A nanobody against a predicted Zymobacter pyrophosphatase

The surface this nanobody covered on its target, a predicted pyrophosphatase from Zymobacter, was built mostly from strands, with adjoining loops and a short stretch of helix. Leucine and valine side chains made a hydrophobic patch, and acidic residues lay around it. All the structures and binding outcomes described here came from computation, and none from experiment.

Target sequence: MGHTMKTNALCKGLALTALLSMAPLAQAAENWFLPQGSLACLTPESFEVQRKLVTQNKHEIAEDCGTTKERFIVNILQYSFFSGSHVKVLENGVELWVFSSTLDK

Starting nanobody: QVQLQESGGGLVQAGGSLRLSCAASGSVSSTKRTGWYRQAPGKEREFVAAILRDDYTTYADSVKGRFTISRDNAKNTVYLQMNSLKPEDTAVYYCAVIDVQNLAPLYWGQGTQVTVSS

Backbone model:
């Protein structure tokens, strides 16, 4: 059971080799899904405009918002019940704001 | 097709500043929706900042107040002014054109290395 001398920034102590080698270098966020055809926005500000349109029963898509062309795997960066959830698309790193009810397990 | 070329990276001490440029060329003016992303070794590419139509800007929380994105439409170039740099800002920085219809980056640059020493 040994320390790697080169990894001082990530692990310092020695407790158990498996625990040290299995200590998460990056805690992965839980995977969620954004279905094809989901309404999403590139900024929180454009999402707020879009949320108002939806609340007013208007069907326009706000500038800098669109609908997804495929199902995406996303990590939730910040969940919000009343405002848009902030998510990151795993495959390309794009961050989106979406209605939280759109996210699927 | 659009080609993007990042420049302005380099080595800088913590607390220092750098200005990155993303020059676009090709058949389509593509600076309408331009984002900066970064990727440190062993990490996922992460969003840094974007500039959209009418110079509307947004930033990752980690860079707000330190980084400023801007655009020169005459030069078809987007800039990222990075102030108060920290070692955790060390990464390869990429610019990308964001396609609103697909909600995804469409074209990527080759990247420029930024290294912030303690």
């Amino acid at each position: 059971m040994g320390h790697t001398m080169k990894t001082n920034a990530l692990c310092k102590g020695l407790a158990l080799t498996a625990l040290l080698s299995m200590a998460p270098l990056a805690q992965a966020a839980e995977n969620w899904f954004l279905p094809q055809g989901s309404l999403a926005c590139l900024t929180p500000e454009s999402f707020e405009v879009q949320r108002k349109l939806v609340t007013q029963n208007k069907h326009e898509i706000a500038e800098d918002c669109g609908t997804t062309k495929e199902r995406f795997i996303v990590n939730i960066l910040q969940y919000s019940f009343f405002s848009g959830s902030h998510v990151k698309v795993l495959e390309n790193g794009v961050e989106l704001w979406v209605f939280s009810s759109t996210l699927d397990k | 097709q659009v080609q993007l070329q990042e420049s302005g990276g380099g080595l800088v001490q913590a607390g220092g500043s750098l200005r990155l440029s993303c020059a676009a060329s090709g058949s389509v003016s593509s600076t309408k929706r331009t984002g900066w992303y970064r990727q440190a070794p062993g990490k996922e590419r992460e969003f840094v900042a974007a500039i959209l139509r009418d110079d509307y800007t947004t930033y990752a929380d980690s860079v707000k107040g330190r980084f400023t994105i801007s655009r020169d439409n005459a030069k078809n170039t987007v800039y990222l002014q990075m102030n108060s740099l920290k070692p955790e800002d060390t990464a390869v920085y990429y610019c990308a054109v964001i396609d609103v219809q697909n909600l995804a980056p469409l074209y990527w640059g080759q990247g420029t290395q930024v290294t912030v020493s303690s």

Numbering runs sequentially along each chain, with no antibody scheme. In the starting model, the binder's CDR3 lay across target Leu42, Val94 and Leu96. Arg33 of CDR1 and Arg53 of CDR2 paired with target Asp64 and Glu63, respectively, while framework residues Tyr37 and Phe47 rested on the target strand from Gly93 to Glu95. Each round made replacements in the binder and was judged against the baseline, the best design up to that point.

The first replacement was L103W, in CDR3, where the leucine had packed against target Ala40, Leu42, Gly66, Thr67 and Leu96. In the prediction, this variant looked like a far worse binder than the baseline. It could not be placed on the target with confidence, so there were no new contacts to inspect. Tryptophan's fused rings may simply have been too bulky for the site.

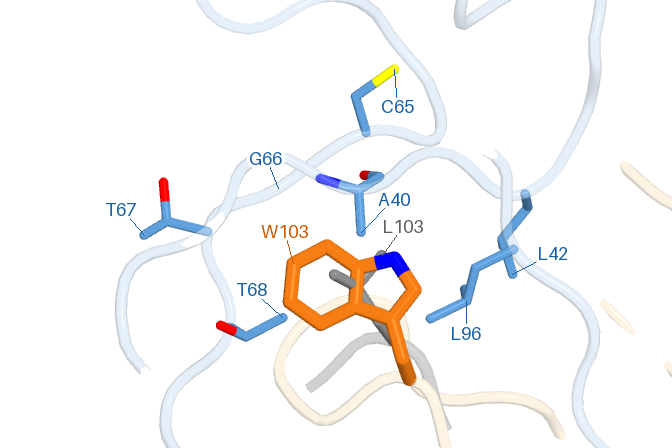
L103W beside target Ala40, Leu42, Gly66 and Leu96, with the old side chain in gray, the new one in orange and target residues in blue. Only one of the repeated predictions is pictured each time, with dashes for its possible hydrogen bonds; the description keeps to bonds found in a majority of the models.

Round two combined L52V in CDR2 with V100R in CDR3. Leu52 had only grazed target Thr43, and Val100 had lain against target Leu42 and Asp64. With both applied, predicted binding went up, and the pair entered the baseline. Val52 packed against Thr43 and Asp64, while Arg100 hydrogen-bonded to the backbone of target Ile61, Ala62 and Cys65. The binder's Lys32 took over from Arg53 in pairing with Glu63. A long, positive hydrogen-bond donor plausibly suited this acidic loop, but neither replacement was tested alone, so the credit could not be divided.

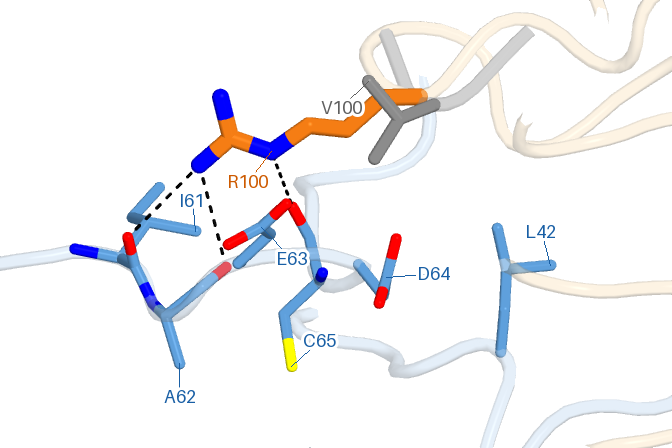
V100R beside target Leu42 and the segment from Ile61 to Cys65.

Next came L103I, at the leucine that now touched target Ala40, Leu42, Gly66 and Leu96. The predicted outlook for binding was strongly negative, and no reliable pose emerged. Isoleucine matches leucine in volume but branches next to the backbone, which suggested that shape mattered here as well as hydrophobicity.

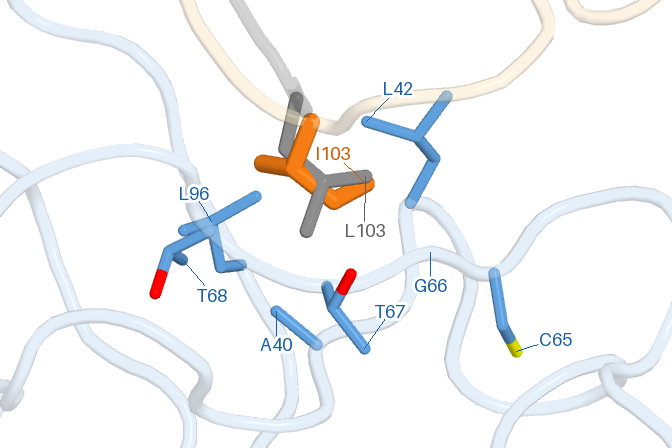
L103I among target Ala40, Leu42, Gly66 and Leu96.

Round four made D54S in CDR2, where the aspartate had no consistent contact with the target. Once it was introduced, the predicted strength of the interaction stayed about the same, and the baseline was kept. Ser54 hydrogen-bonded to target Asp64 through both side chain and backbone, but the salt bridge from binder Lys32 to Glu63 disappeared, as did Tyr37's contacts with target Asn92. Gains and losses may have cancelled.

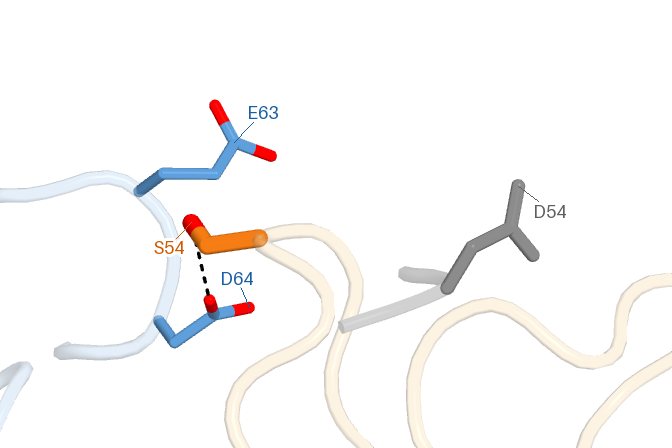
D54S near target Glu63 and Asp64, with the old binder superimposed on the new pose.

Round five paired D54S with T58K, also in CDR2. Asp54 had no steady partner, whereas Thr58 had packed against target Glu95. When the two were put into the baseline, modelled binding was greatly weakened. Lys58 formed a salt bridge with Glu95, but Ser54 found no lasting contact, and the framework lost its packing on target Asn92 and Gly93. Since D54S alone had been neutral, suspicion fell on the lysine, whose length may have disturbed the seating of the framework.

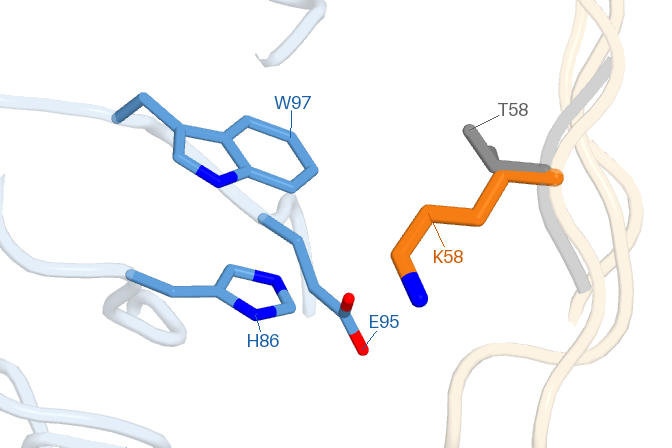
T58K near target His86, Glu95 and Trp97, with the old binder superimposed on the new pose.

Round six tried N102L in CDR3, where the asparagine had leaned on target Lys69. This variant was predicted to be a worse binder than the baseline. Leu102 merely brushed target Phe72, and its neighbour Leu103 picked up target Thr68 but let go of Ala40. The leucine seemed to gain little burial while shifting the loop.

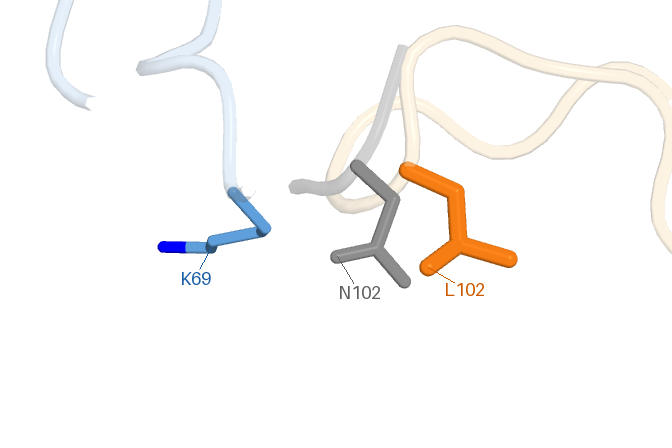
N102L next to target Lys69.

Round seven made V28I in CDR1, at a valine with no regular target contact. With it applied, predicted binding went down. Ile28 did not reach the target either, although contacts shuffled in CDR2, where Arg53 and Tyr56 gained packing and Val52 and Thr58 lost some. The contacts offered no clear explanation.

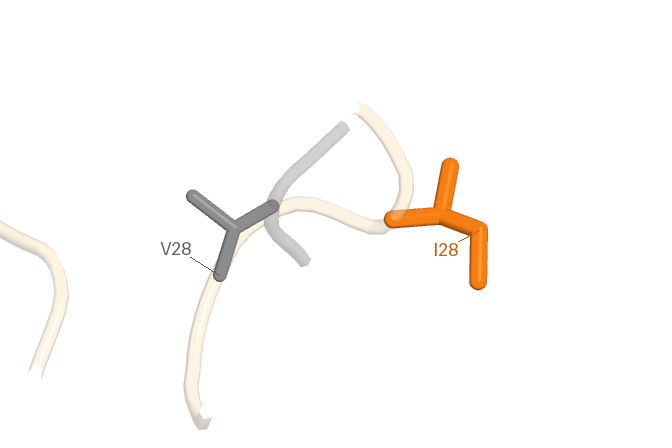
V28I, with no target residue close enough to be drawn.

In round eight, R33T replaced the CDR1 arginine that packed on target Leu42 and formed a salt bridge with Asp64. The computed binding outlook was negative. Thr33 scarcely reached Leu42, the salt bridge was gone, and binder Arg100 lost its hydrogen bond to target Ile61. A short, neutral side chain presumably could not stand in for arginine beside the acidic loop.

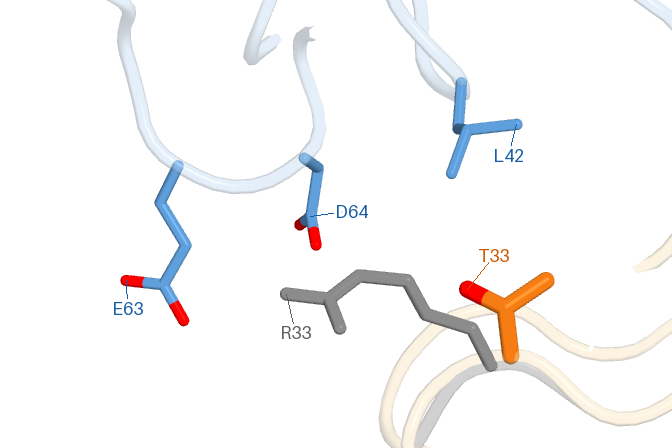
R33T beside target Leu42, Glu63 and Asp64.

Round nine introduced I98N in CDR3, where the isoleucine had rested on target Leu42. The predicted interaction weakened sharply, leaving no trustworthy pose. A polar amide against the hydrophobic patch would probably give up water without finding hydrogen-bond partners in return.

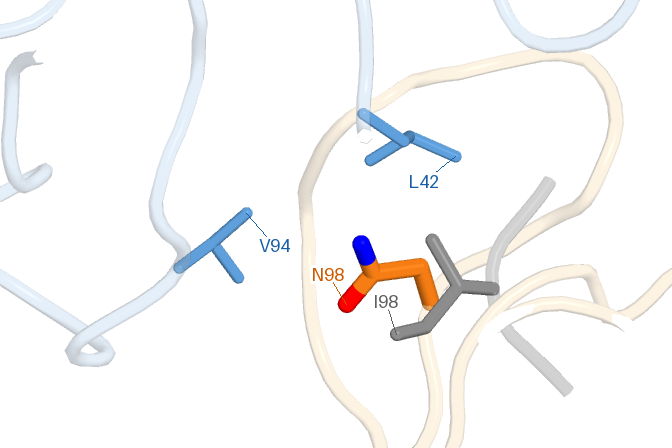
I98N near target Leu42 and Val94.

Round ten made T58E, at the threonine lying against target Glu95. When it was introduced, predicted binding was severely weakened, and the complex could not be modelled with confidence. Repulsion between the glutamates may have contributed, but the earlier lysine variant had also fared badly, so side-chain length was a likelier common cause.

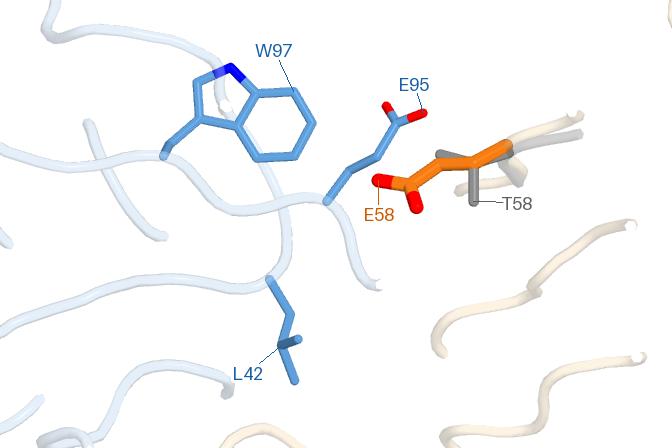
T58E near target Leu42, Glu95 and Trp97.

Round eleven combined K32R and R33L in CDR1. Lys32 had paired with target Glu63, and Arg33 had paired with Asp64 while packing on Leu42. The variant looked like a much worse binder than the baseline in the model. Arg32 kept the bridge to Glu63 and Leu33 still packed on Leu42, but the bridge to Asp64 was lost, and binder Ile98 moved from Leu42 to Val94. Losing the charge at position 33 was a plausible cause, in line with R33T, though K32R could not be cleared.

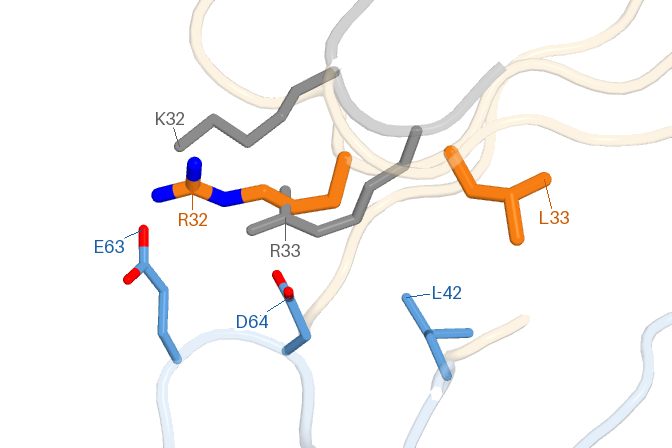
K32R and R33L beside target Leu42, Glu63 and Asp64.

Round twelve returned to Thr58 and its packing against target Glu95, this time with T58R. With this replacement, predicted binding dropped steeply. Arg58 made a salt bridge with Glu95 and the other contacts held, so the contacts alone did not explain the drop. Long side chains of either charge had now done poorly here, suggesting that the position needed something compact.

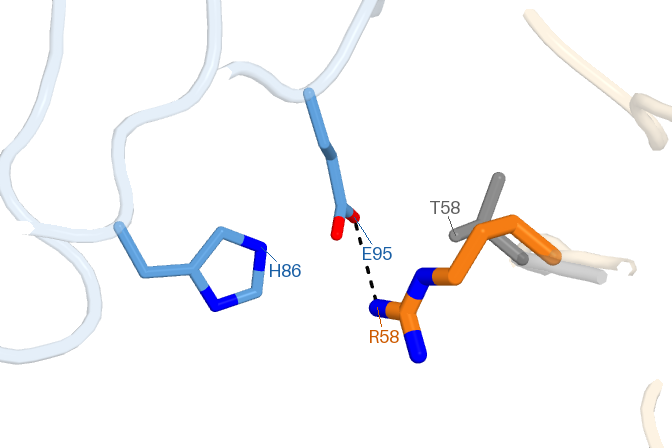
T58R near target His86 and Glu95.

Round thirteen joined R33T to L103P. Arg33 had contacted target Leu42 and Asp64, and Leu103 had sat among Ala40, Leu42, Gly66 and Leu96. The predicted outlook was very poor, with no dependable pose. R33T alone had done less harm, so the proline probably added to it, perhaps by constraining CDR3 and leaving the leucine's site underfilled.

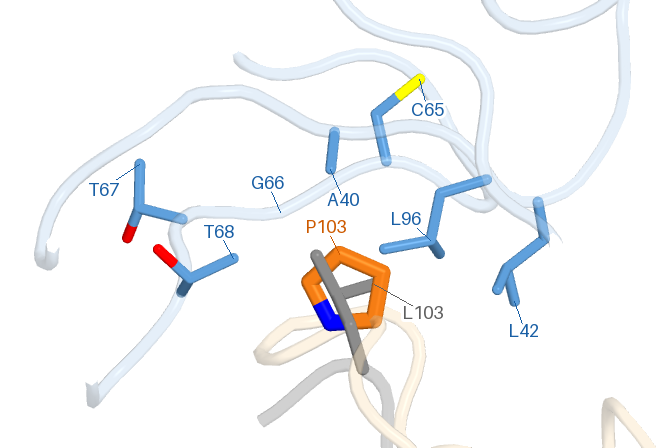
L103P among target Ala40, Leu42, Gly66 and Leu96.

Round fourteen put Y56A in CDR2 together with L103I. Tyr56 had covered target Thr43, Pro44 and Trp97, while Leu103 had occupied its site by Leu42 and Leu96. Once both were in, the modelled interaction weakened drastically, and no convincing pose was found. L103I had done the same alone, so the round said little about the tyrosine.

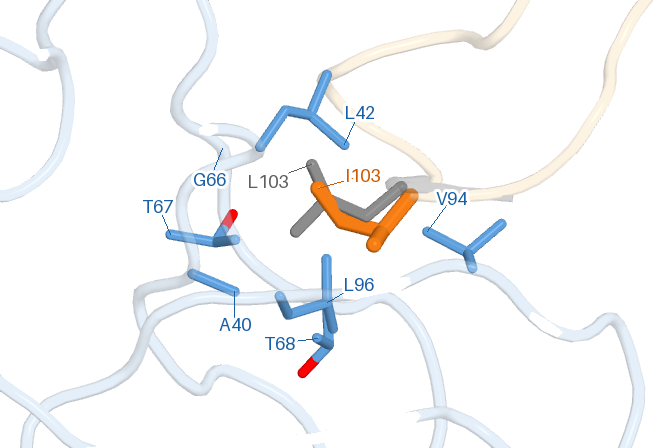
L103I near target Ala40, Leu42, Val94 and Leu96.

Round fifteen tried L103F, again at the leucine touching target Ala40, Leu42, Gly66 and Leu96. When it was introduced, predicted binding improved, and this became the baseline. Phe103 kept all those partners, added target Thr68 and Phe72, and hydrogen-bonded through its backbone to Asn92. A single flat ring seemed to fill the site more fully than leucine, without tryptophan's bulk or isoleucine's early branch. The gain came despite lost contacts from binder Ile98 to Leu42, Arg100 to Ile61 and Asn102 to Lys69.

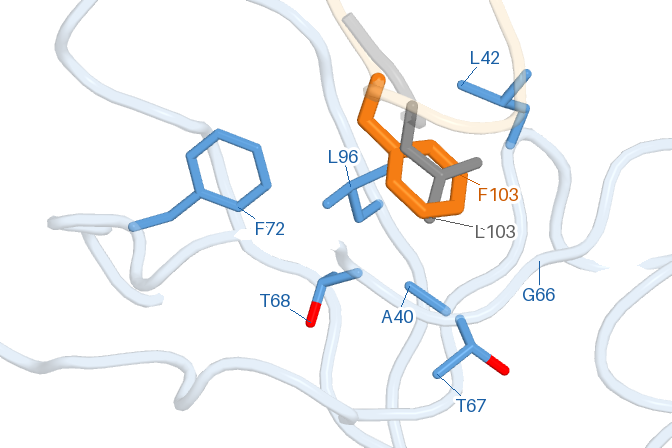
L103F among target Ala40, Leu42, Gly66, Thr68, Phe72 and Leu96.

Round sixteen made R33W, at the arginine that packed on target Leu42 and paired with Asp64. The variant came out as a worse predicted binder than the baseline. Trp33 preserved the packing but not the salt bridge, and binder Val52 also lost touch with Asp64. As with threonine and leucine, the missing positive charge was the likely cost.

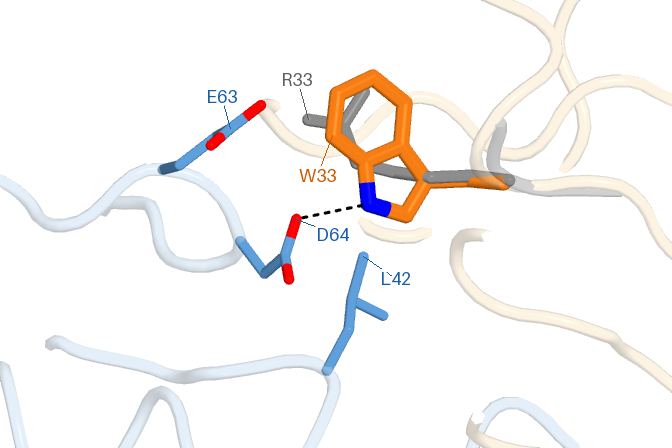
R33W beside target Leu42, Glu63 and Asp64.

Round seventeen made V52M in CDR2, where the valine had packed against target Thr43 and Asp64. With it applied, predicted binding rose, and the replacement was kept. Met52 held on to Thr43 and exchanged Asp64 for Leu42. Binder Arg33 left Leu42 and added a salt bridge to Glu63, while Asp54 hydrogen-bonded to target Thr43. The longer, flexible methionine may have covered the hydrophobic patch and freed the arginine to engage the acidic loop more fully.

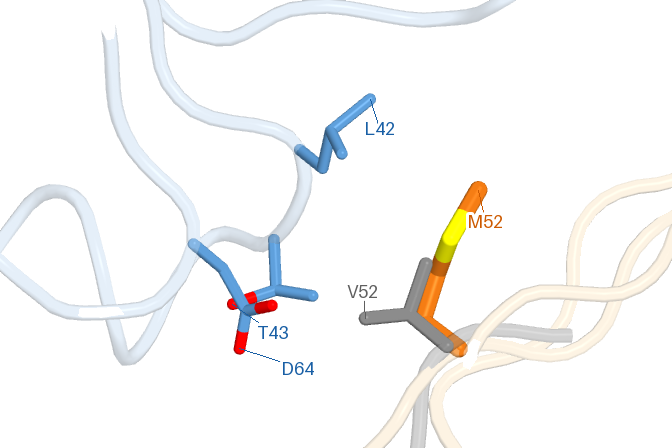
V52M beside target Leu42, Thr43 and Asp64.

That design was the best of the run. It differed from the start by L52M, V100R and L103F, had a confidently modelled interface, and was predicted to bind far better than the starting nanobody.

Final nanobody: QVQLQESGGGLVQAGGSLRLSCAASGSVSSTKRTGWYRQAPGKEREFVAAIMRDDYTTYADSVKGRFTISRDNAKNTVYLQMNSLKPEDTAVYYCAVIDRQNFAPLYWGQGTQVTVSS

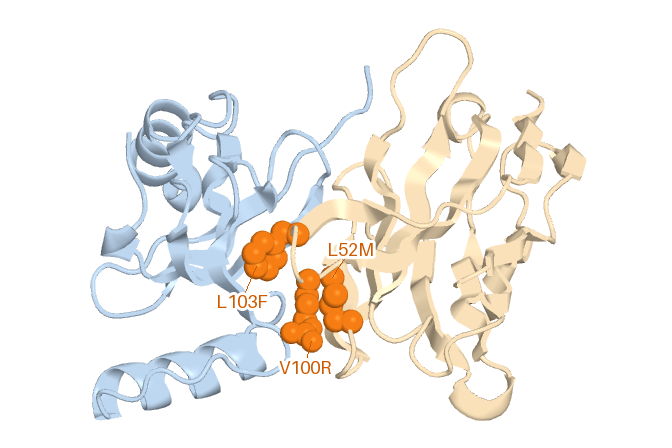
The whole final complex, with the target in pale blue, the binder in pale orange and the side chains that differ from the start as orange spheres.

Taken together, the predictions favored a binder that covered the target's hydrophobic patch closely and met its acidic loop with positive charge. Phenylalanine at binder position 103 best suited the site lined by target Ala40, Leu42, Phe72 and Leu96, supported by methionine at 52 over Leu42 and a hydrophobic isoleucine at 98 against Val94. Arginine at 33 was preferred opposite target Glu63 and Asp64, where binder Lys32 and Arg53 also made salt bridges. Arg100 ended up packing on Leu42, though its own contribution was never isolated. Opposite target Glu95, the small threonine at 58 did best. The predictions argued against tryptophan, isoleucine and probably proline at 103, an uncharged residue at 33, asparagine at 98, leucine at 102, isoleucine at 28, and long charged side chains at 58, even those that formed a salt bridge.